User: The target is a DUF1653 domain-containing protein from Faecalibaculum rodentium: MSCIGFDTLHIGGQYRHFKGDVYTVIGAANDVDDMNSPLVVYMDASGILWARRLSDFMSEVDREKYPDADQDTRFKYIGERVEAV

The starting binder is an antibody Fv: VH: QVQLQQSGGGLVQPGGSMKIFCAASGFTFSEVDMDWVRQSPEKGLEWVAEIETEKHSGETYYAESVKGRFTITRDDSKSRMSLQMNSLRAEDTGIYYCSGFRGGQDYWGQGTTVTVSS VL: DIQLTQTPLSLPVSLGDQASISCRSSQSITSNGRPATVHWYLQKPGQSPKLLIYKTDNRASGVPDRFSGSGSGTDFTLKISSVEAEDLGVYFCSQTGSDITFGGGTKLEIK

Modelled complex:
């Protein structure tokens, strides 16, 4: 059996990059120049938006280079952002 | 023949700026994540910065001691990377090595001395 | 963050001796349950560092069989089965988690 949520992008969710920073996924976007390679749009703690290919965002840490990384995926889902009232 | 050839460096006053360079030959530079590592008598070997390949959008990482002051860049078409160092401090003094690792093999430049002193 | 402590600081040997260098990590397991690993480098006099062993016990390309790495938990060891003159220099351990850190070094020298 596959892990629950293993290949699922959680829109609005918080993700930890393997180097430690936390981001919020804003959404996915099509690349009109390469429709087979969509992008993930995500926001850092300062509110700046970033984009990278979905395949890269969902990829695993290179254990040859980072054998002791604290997580297996380059971005690890860590839950939904808690809304302020 | 695999080689990382470094250039730049020298003496600079505190608060000054300097750029150092690393040119690669003999391997596919664009497929190797690249790092700067510095060495001083006081701190030994200390990782400074990393720049990943295009596979990961050339993402950059910095040691806390240099974040906001140093900028690592690469130009894969020229097989070259550089480190721009601003707001230099005496504690940045050392020998700077460019390095990379892939497939059980490492690559190191010969080292470039940076001296930050009045 | 993982701290690395090397012992001894200096290791005088005769050529042909076995040598053993220790590296102790502050953590035995990463936060995701994987065992910690270390890498070993040699810096010969006047040269840049060169990888010897990665991921605790894997010899890097071109490294002679007399070098071996071992360890588990917090304790890691580099062994040289029969020291040759070309092995002299400073040995560093390192780790590559979210940050990269190095041990303080062990100088292998002729007594």
């Amino acid at each position: 059996m596959s892990c629950i949520g293993f290949d699922t992008l959680h829109i609005g969710g918080q993700y930890r990059h393997f180097k430690g920073d936390v981001y919020t996924v804003i959404g996915a976007a099509n690349d009109v120049d390469d429709m087979n390679s969509p992008l993930v749009v995500y926001m850092d703690a300062s509110g700046i938006l970033w984009a990278r290919r979905l395949s890269d965002f969902m990829s695993e840490v290179d254990r040859e280079k980072y054998p002791d990384a604290d997580q297996d995926t380059r971005f690890k889902y860590i839950g939904e952002r808690v809304e302020a009232v | 023949q695999v080689q990382l050839q470094q250039s730049g460096g020298g003496l600079v006053q505190p608060g000054g700026s300097m750029k150092i360079f690393c040119a690669a030959s003999g391997f596919t530079f664009s497929e190797v994540d690249m790092d700067w590592v510095r060495q001083s008598p006081e701190k030994g070997l200390e990782w400074v910065a990393e720049i990943e390949t295009e596979k990961h959008s050339g993402e950059t990482y910095y040691a806390e001691s240099v974040k906001g002051r140093f900028t690592i860049t690469r130009d894969d078409s020229k097989s070259r990377m550089s480190l721009q160092m601003n707001s230099l401090r005496a504690e940045d003094t050392g020998i700077y090595y460019c390095s990379g690792f892939r497939g059980g093999q490492d690559y190191w430049g010969q080292g470039t001395t940076v001296t930050v002193s009045s | 963050d993982i701290q690395l402590t090397q012992t001894p600081l200096s290791l005088p040997v005769s050529l042909g001796d076995q040598a053993s260098i220790s590296c102790r990590s502050s953590q035995s397991i990463t936060s995701n349950g994987r065992p910690a690993t270390v890498h070993w480098y040699l810096q010969k006099p006047g040269q840049s560092p060169k990888l010897l062993i990665y991921k605790t016990d894997n010899r890097a390309s071109g490294v002679p069989d007399r070098f071996s790495g071992s360890g588990s938990g917090t304790d890691f060891t580099l062994k040289i089965s029969s020291v040759e003159a070309e092995d002299l220099g400073v040995y560093f351990c390192s780790q590559t988690g979210s940050d990269i850190t190095f041990g303080g070094g062990t100088k292998l020298e002729i007594k």

Where does it sit?

Reply: Mostly on the charged target loop from D62 to R74, with H17, K19, R52 and D56 alongside. All structures and binding outcomes here are computed, not measured. H: and L: mark the binder's heavy and light chains, each numbered sequentially, and target residues have no prefix. Each mutant is compared with the template, the best design so far.

User: Is H:E54Q+H:S57D+L:K55R predicted to improve on the starting template?

Reply: No, it is roughly equal. In CDR-H2, position 54 makes no lasting contact either way, and H:D57 puts a negative charge near D56. In CDR-L2, L:R55 rests against P67 as the lysine does.

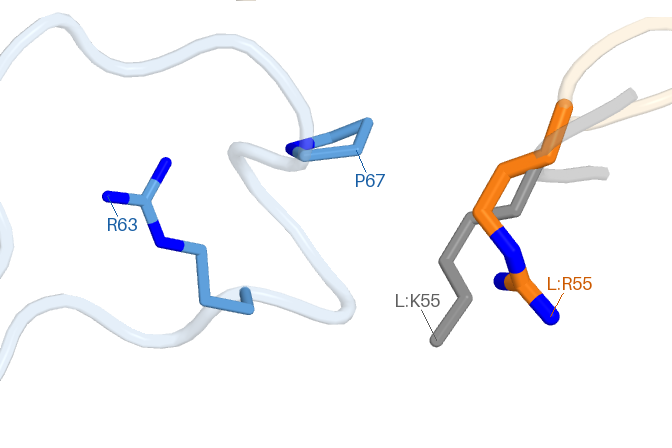
L:K55R near target R63 and P67, with the old side chain gray, the new one orange and target residues blue. Throughout, dashed lines are the polar contacts of just the one model drawn; the description keeps to bonds found in a majority of the models.

User: Is predicted binding better after H:E59Q+L:R34Q+L:H39I?

Reply: Not better; unchanged. H:Q59 trades salt bridges with R52 and R74 for a hydrogen bond to R52. In CDR-L1, L:I39 leaves P67, and L:Q34 loses the D72 salt bridge. It also ends a like-charge encounter with R63, which may compensate.

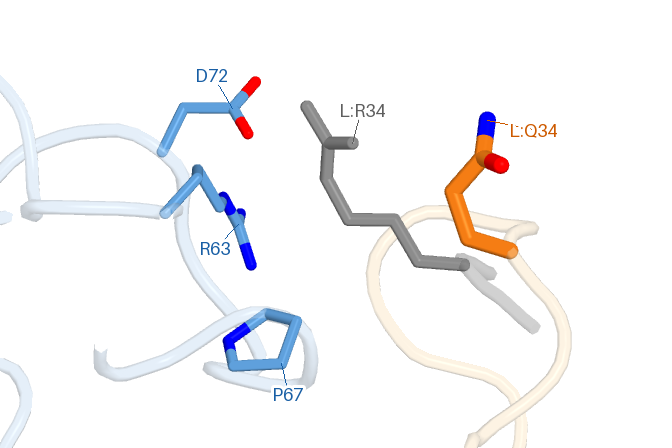
L:R34Q with target R63, P67 and D72.

User: Is L:S98D a predicted gain-of-affinity replacement?

Reply: No, modelled affinity is unchanged. This CDR-L3 serine lies against K19 and hydrogen-bonds to it through the backbone. Aspartate loses that hold and sits near the like-charged D70, though L:N32 gains a bond to the A69 backbone.

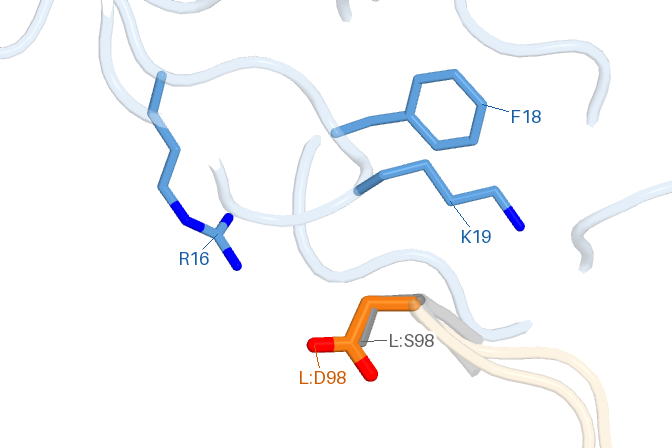
L:S98D with target R16, F18 and K19.

User: Should I expect L:S98N to boost binding?

Reply: No, expect no change. The neutral amide gives up K19 but hydrogen-bonds to D70, apparently an even exchange.

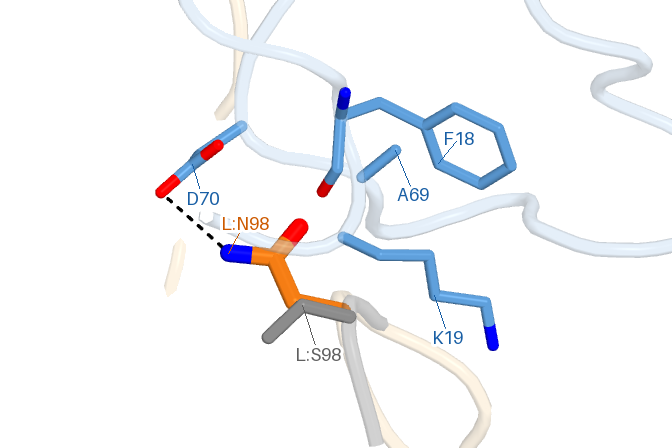
L:S98N with target F18, K19, A69 and D70.

User: Summarise the predicted binding consequence of H:K55S+H:G103N+L:G97K.

Reply: Greatly reduced binding. The mutant cannot be placed reliably, so its contacts are unknown. In the template, H:K55 grazes D56, L:G97 skims Y66, D68 and A69, and the backbone of H:G103 in CDR-H3 bonds to E64. That backbone may need glycine's flexibility, but no replacement can be singled out.

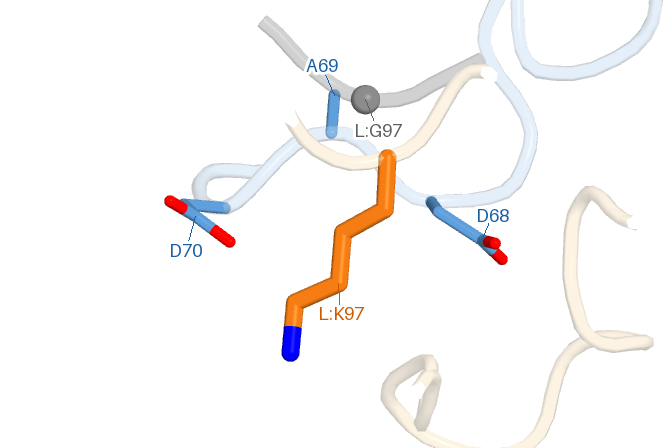
L:G97K with target D68, A69 and D70, the mutant overlaid on the template's pose.

User: Is H:D35S+L:T30N+L:R34G predicted to beat the template?

Reply: No, it is a large step backward, with no dependable binding geometry. It removes the salt bridges from H:D35 to K65 and from L:R34 to D72, while L:T30 only brushes D70 to begin with. An earlier mutant tolerates losing L:R34, so H:D35 is a suspect, though glycine could also loosen CDR-L1.

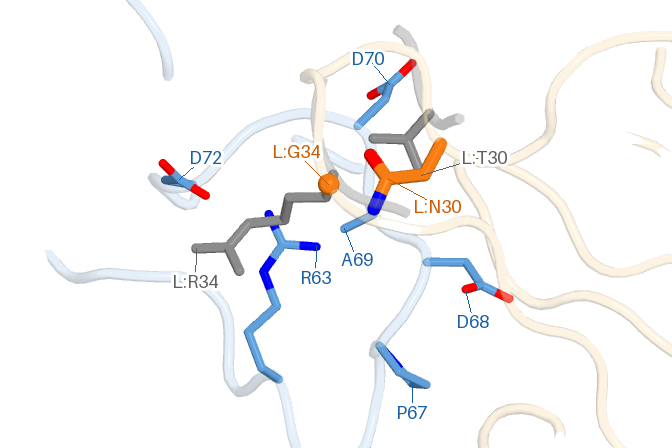
L:R34G and L:T30N with target R63, P67, D68, A69, D70 and D72.

User: Does modelled binding get better with H:D33Q+L:S31K+L:T96L?

Reply: No, it stays about level. H:Q33 in CDR-H1 reaches K65 and hydrogen-bonds to Y66, and L:K31 adds a salt bridge to D70. However, L:L96 in CDR-L3 loses threonine's fit against Y66 and its backbone bond with D68. Gains and losses may cancel.

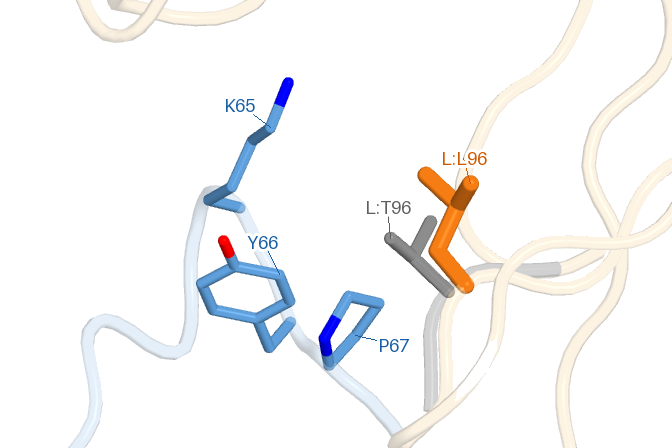
L:T96L with target K65, Y66 and P67.

User: Does H:D33E raise predicted affinity?

Reply: No, it is essentially unchanged. The longer acid lies against K65, which aspartate hardly reaches, but also approaches the negative D62, plausibly offsetting any benefit.

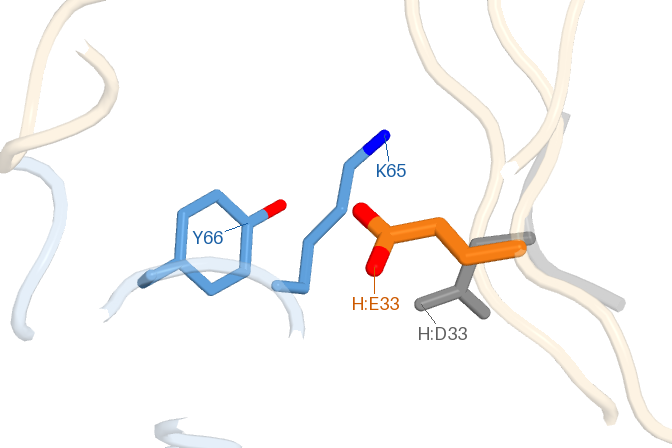
H:D33E with target K65 and Y66.

User: Should I expect a boost from L:T96V?

Reply: Yes, a boost is likely, and this mutant becomes the template. Valine keeps the Y66 contact and the backbone bond with D68, and also meets P67. L:Q95 gains a hydrogen bond to D68, though some contacts elsewhere lapse. Valine has threonine's branched shape with a methyl for the hydroxyl, which probably suits these rings better than the longer leucine.

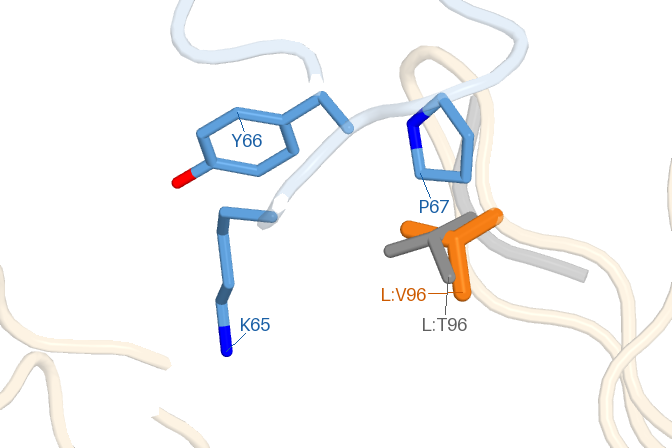
L:T96V with target K65, Y66 and P67.

User: Sum up the predicted effect of H:E52Y.

Reply: Reduced binding. This CDR-H2 glutamate forms a salt bridge with R74. Tyrosine lies against R74 and Y66 and hydrogen-bonds to the latter, but seemingly cannot make up for the charge pair. The L:Q95 bond to D68 also goes.

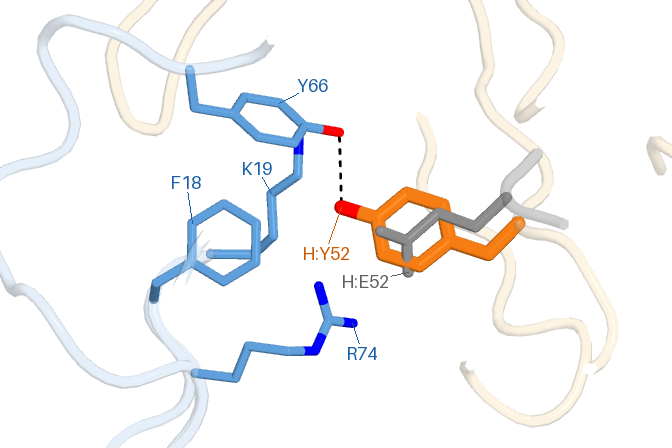
H:E52Y with target F18, K19, Y66 and R74.

User: Is L:S98A predicted to improve on the template?

Reply: No, they are roughly equal. Alanine keeps both the backbone bond to K19 and the close fit against it, so the serine hydroxyl looks dispensable.

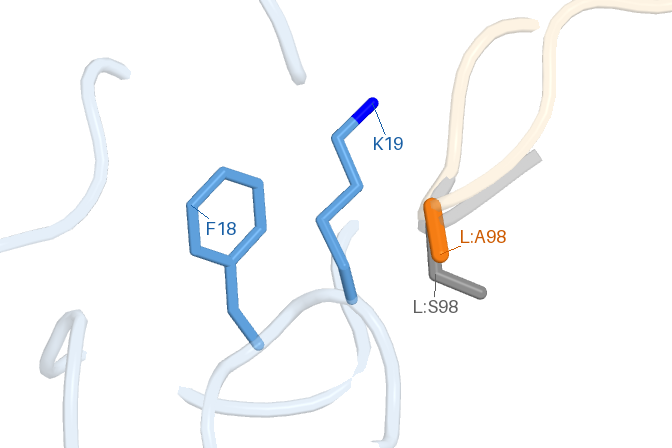
L:S98A with target F18 and K19.

User: Is predicted binding better after L:G97K alone?

Reply: Better, yes, and it joins L:T96V in the template. Where glycine offers no side chain, lysine extends along D68 and D70 and forms a salt bridge with D70, matching this acidic stretch. Its earlier failure therefore probably reflects the accompanying replacements or the different template.

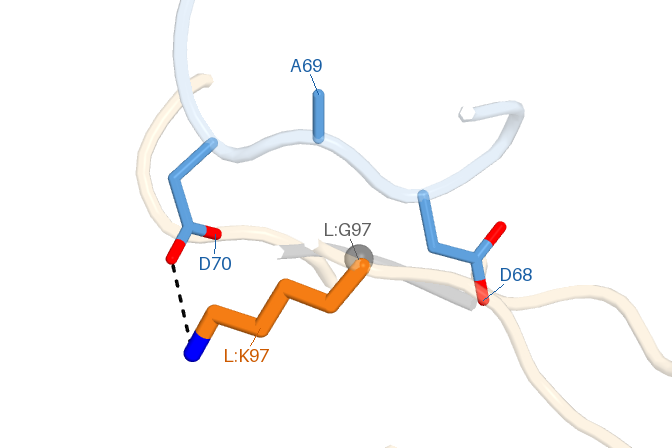
L:G97K with target D68, A69 and D70.

User: Is H:K55H a gain in computed affinity?

Reply: No, it reduces computed affinity. Both residues only graze D56, so the contacts do not explain the drop. Lysine's positive charge may help at a distance.

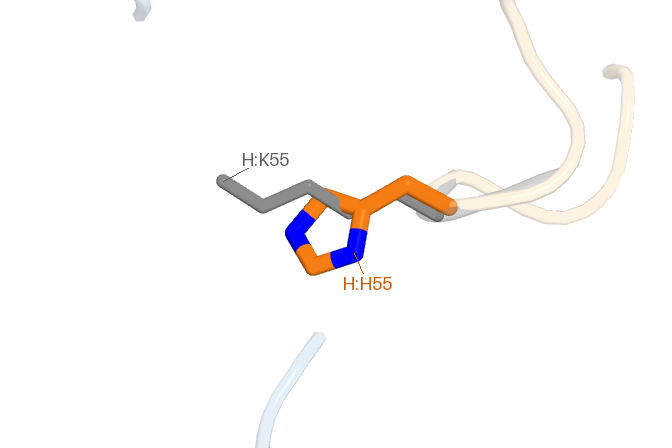
H:K55H, with no target residue close enough to draw.

User: Should I expect H:D33L+L:S31N+L:R34N to help binding?

Reply: No, expect a decline. H:L33 settles against K65 and Y66, but L:N31, while still bonded to D70, loses serine's bond to that residue's backbone. L:N34 lets go of R63 and D72, and a salt bridge between L:K55 and E64 disappears. A looser light-chain grip may be responsible, though the replacements cannot be separated.

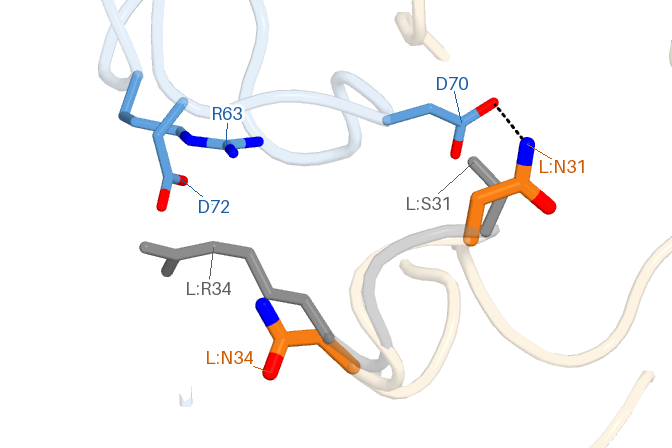
L:S31N and L:R34N with target R63, D70 and D72.

User: What is the predicted consequence of L:T37A?

Reply: Weaker binding. This CDR-L1 threonine hydrogen-bonds to D68 through both backbone and side chain. Alanine keeps only the backbone bond, which suggests that the hydroxyl matters.

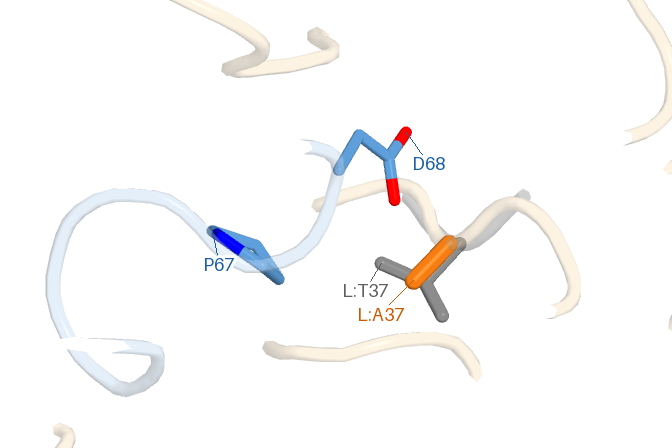
L:T37A with target P67 and D68.

User: Is L:A36M+L:A60L+L:S98A a predicted improvement on the template?

Reply: Yes, an improvement, and all are carried forward. L:M36 in CDR-L1 lies against D68, which alanine scarcely reaches. Position 60 in CDR-L2 stays clear of the target, and L:A98 preserves the hold on K19. Since L:S98A alone is neutral on an earlier template, methionine's added surface is a plausible cause, but an indirect effect of L:L60 remains possible.

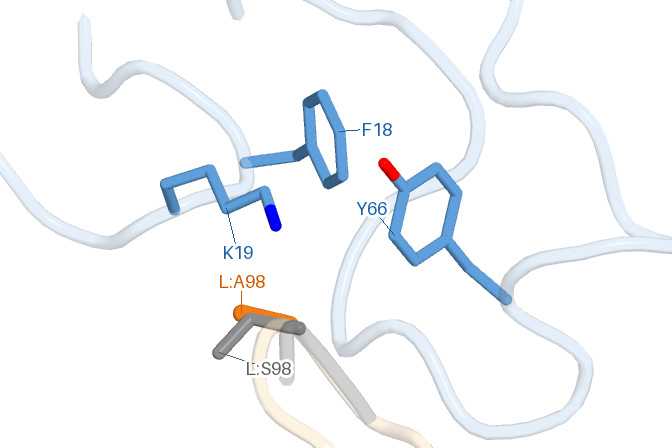
L:S98A with target F18, K19 and Y66.

User: Is modelled binding better after H:G104K?

Reply: Not better; unchanged. This CDR-H3 position bonds to E64 through its backbone either way, and the lysine side chain finds no steady partner.

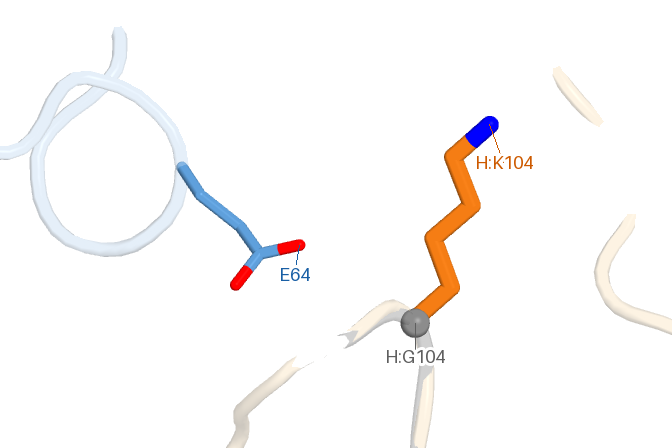
H:G104K with target E64.

User: Which design is best overall?

Reply: The one carrying L:A36M+L:A60L+L:T96V+L:G97K+L:S98A. It is predicted to bind far better than the start, with a confidently modelled interface: VH: QVQLQQSGGGLVQPGGSMKIFCAASGFTFSEVDMDWVRQSPEKGLEWVAEIETEKHSGETYYAESVKGRFTITRDDSKSRMSLQMNSLRAEDTGIYYCSGFRGGQDYWGQGTTVTVSS VL: DIQLTQTPLSLPVSLGDQASISCRSSQSITSNGRPMTVHWYLQKPGQSPKLLIYKTDNRLSGVPDRFSGSGSGTDFTLKISSVEAEDLGVYFCSQVKADITFGGGTKLEIK

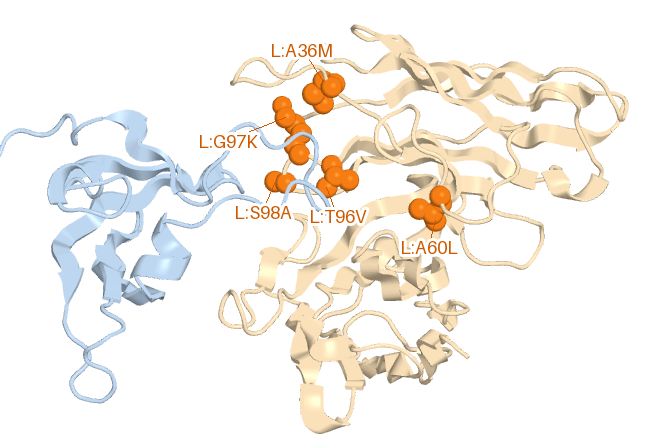
The final complex, with the target pale blue, the binder pale orange and side chains that differ from the start as orange spheres.

User: What does this target want from a binder?

Reply: The predictions favor a close, charge-matched grip on Y66 through D70. That means a compact, branched, nonpolar L:V96 against Y66, a positive L:K97 reaching D70, and a hydroxyl at L:T37 for D68. L:S31 also holds D70, and L:M36 may add useful surface. L:98 is permissive, with serine or alanine preserving the K19 contact.

On the heavy chain, they favor acids facing the target's basic residues: H:E52 at R74 and, less directly tested, H:D35 at K65, H:E50 at K19 and H:E59 at R52. H:H56 and H:Y61 fill out this side, and the CDR-H3 backbone holds E64.

They argue against tyrosine at H:52, histidine at H:55 and alanine at L:37. Changing H:D35 or H:G103 looks risky, although that evidence comes only from combined replacements. Added charge brings no predicted gain when it finds no partner or lands beside a like charge.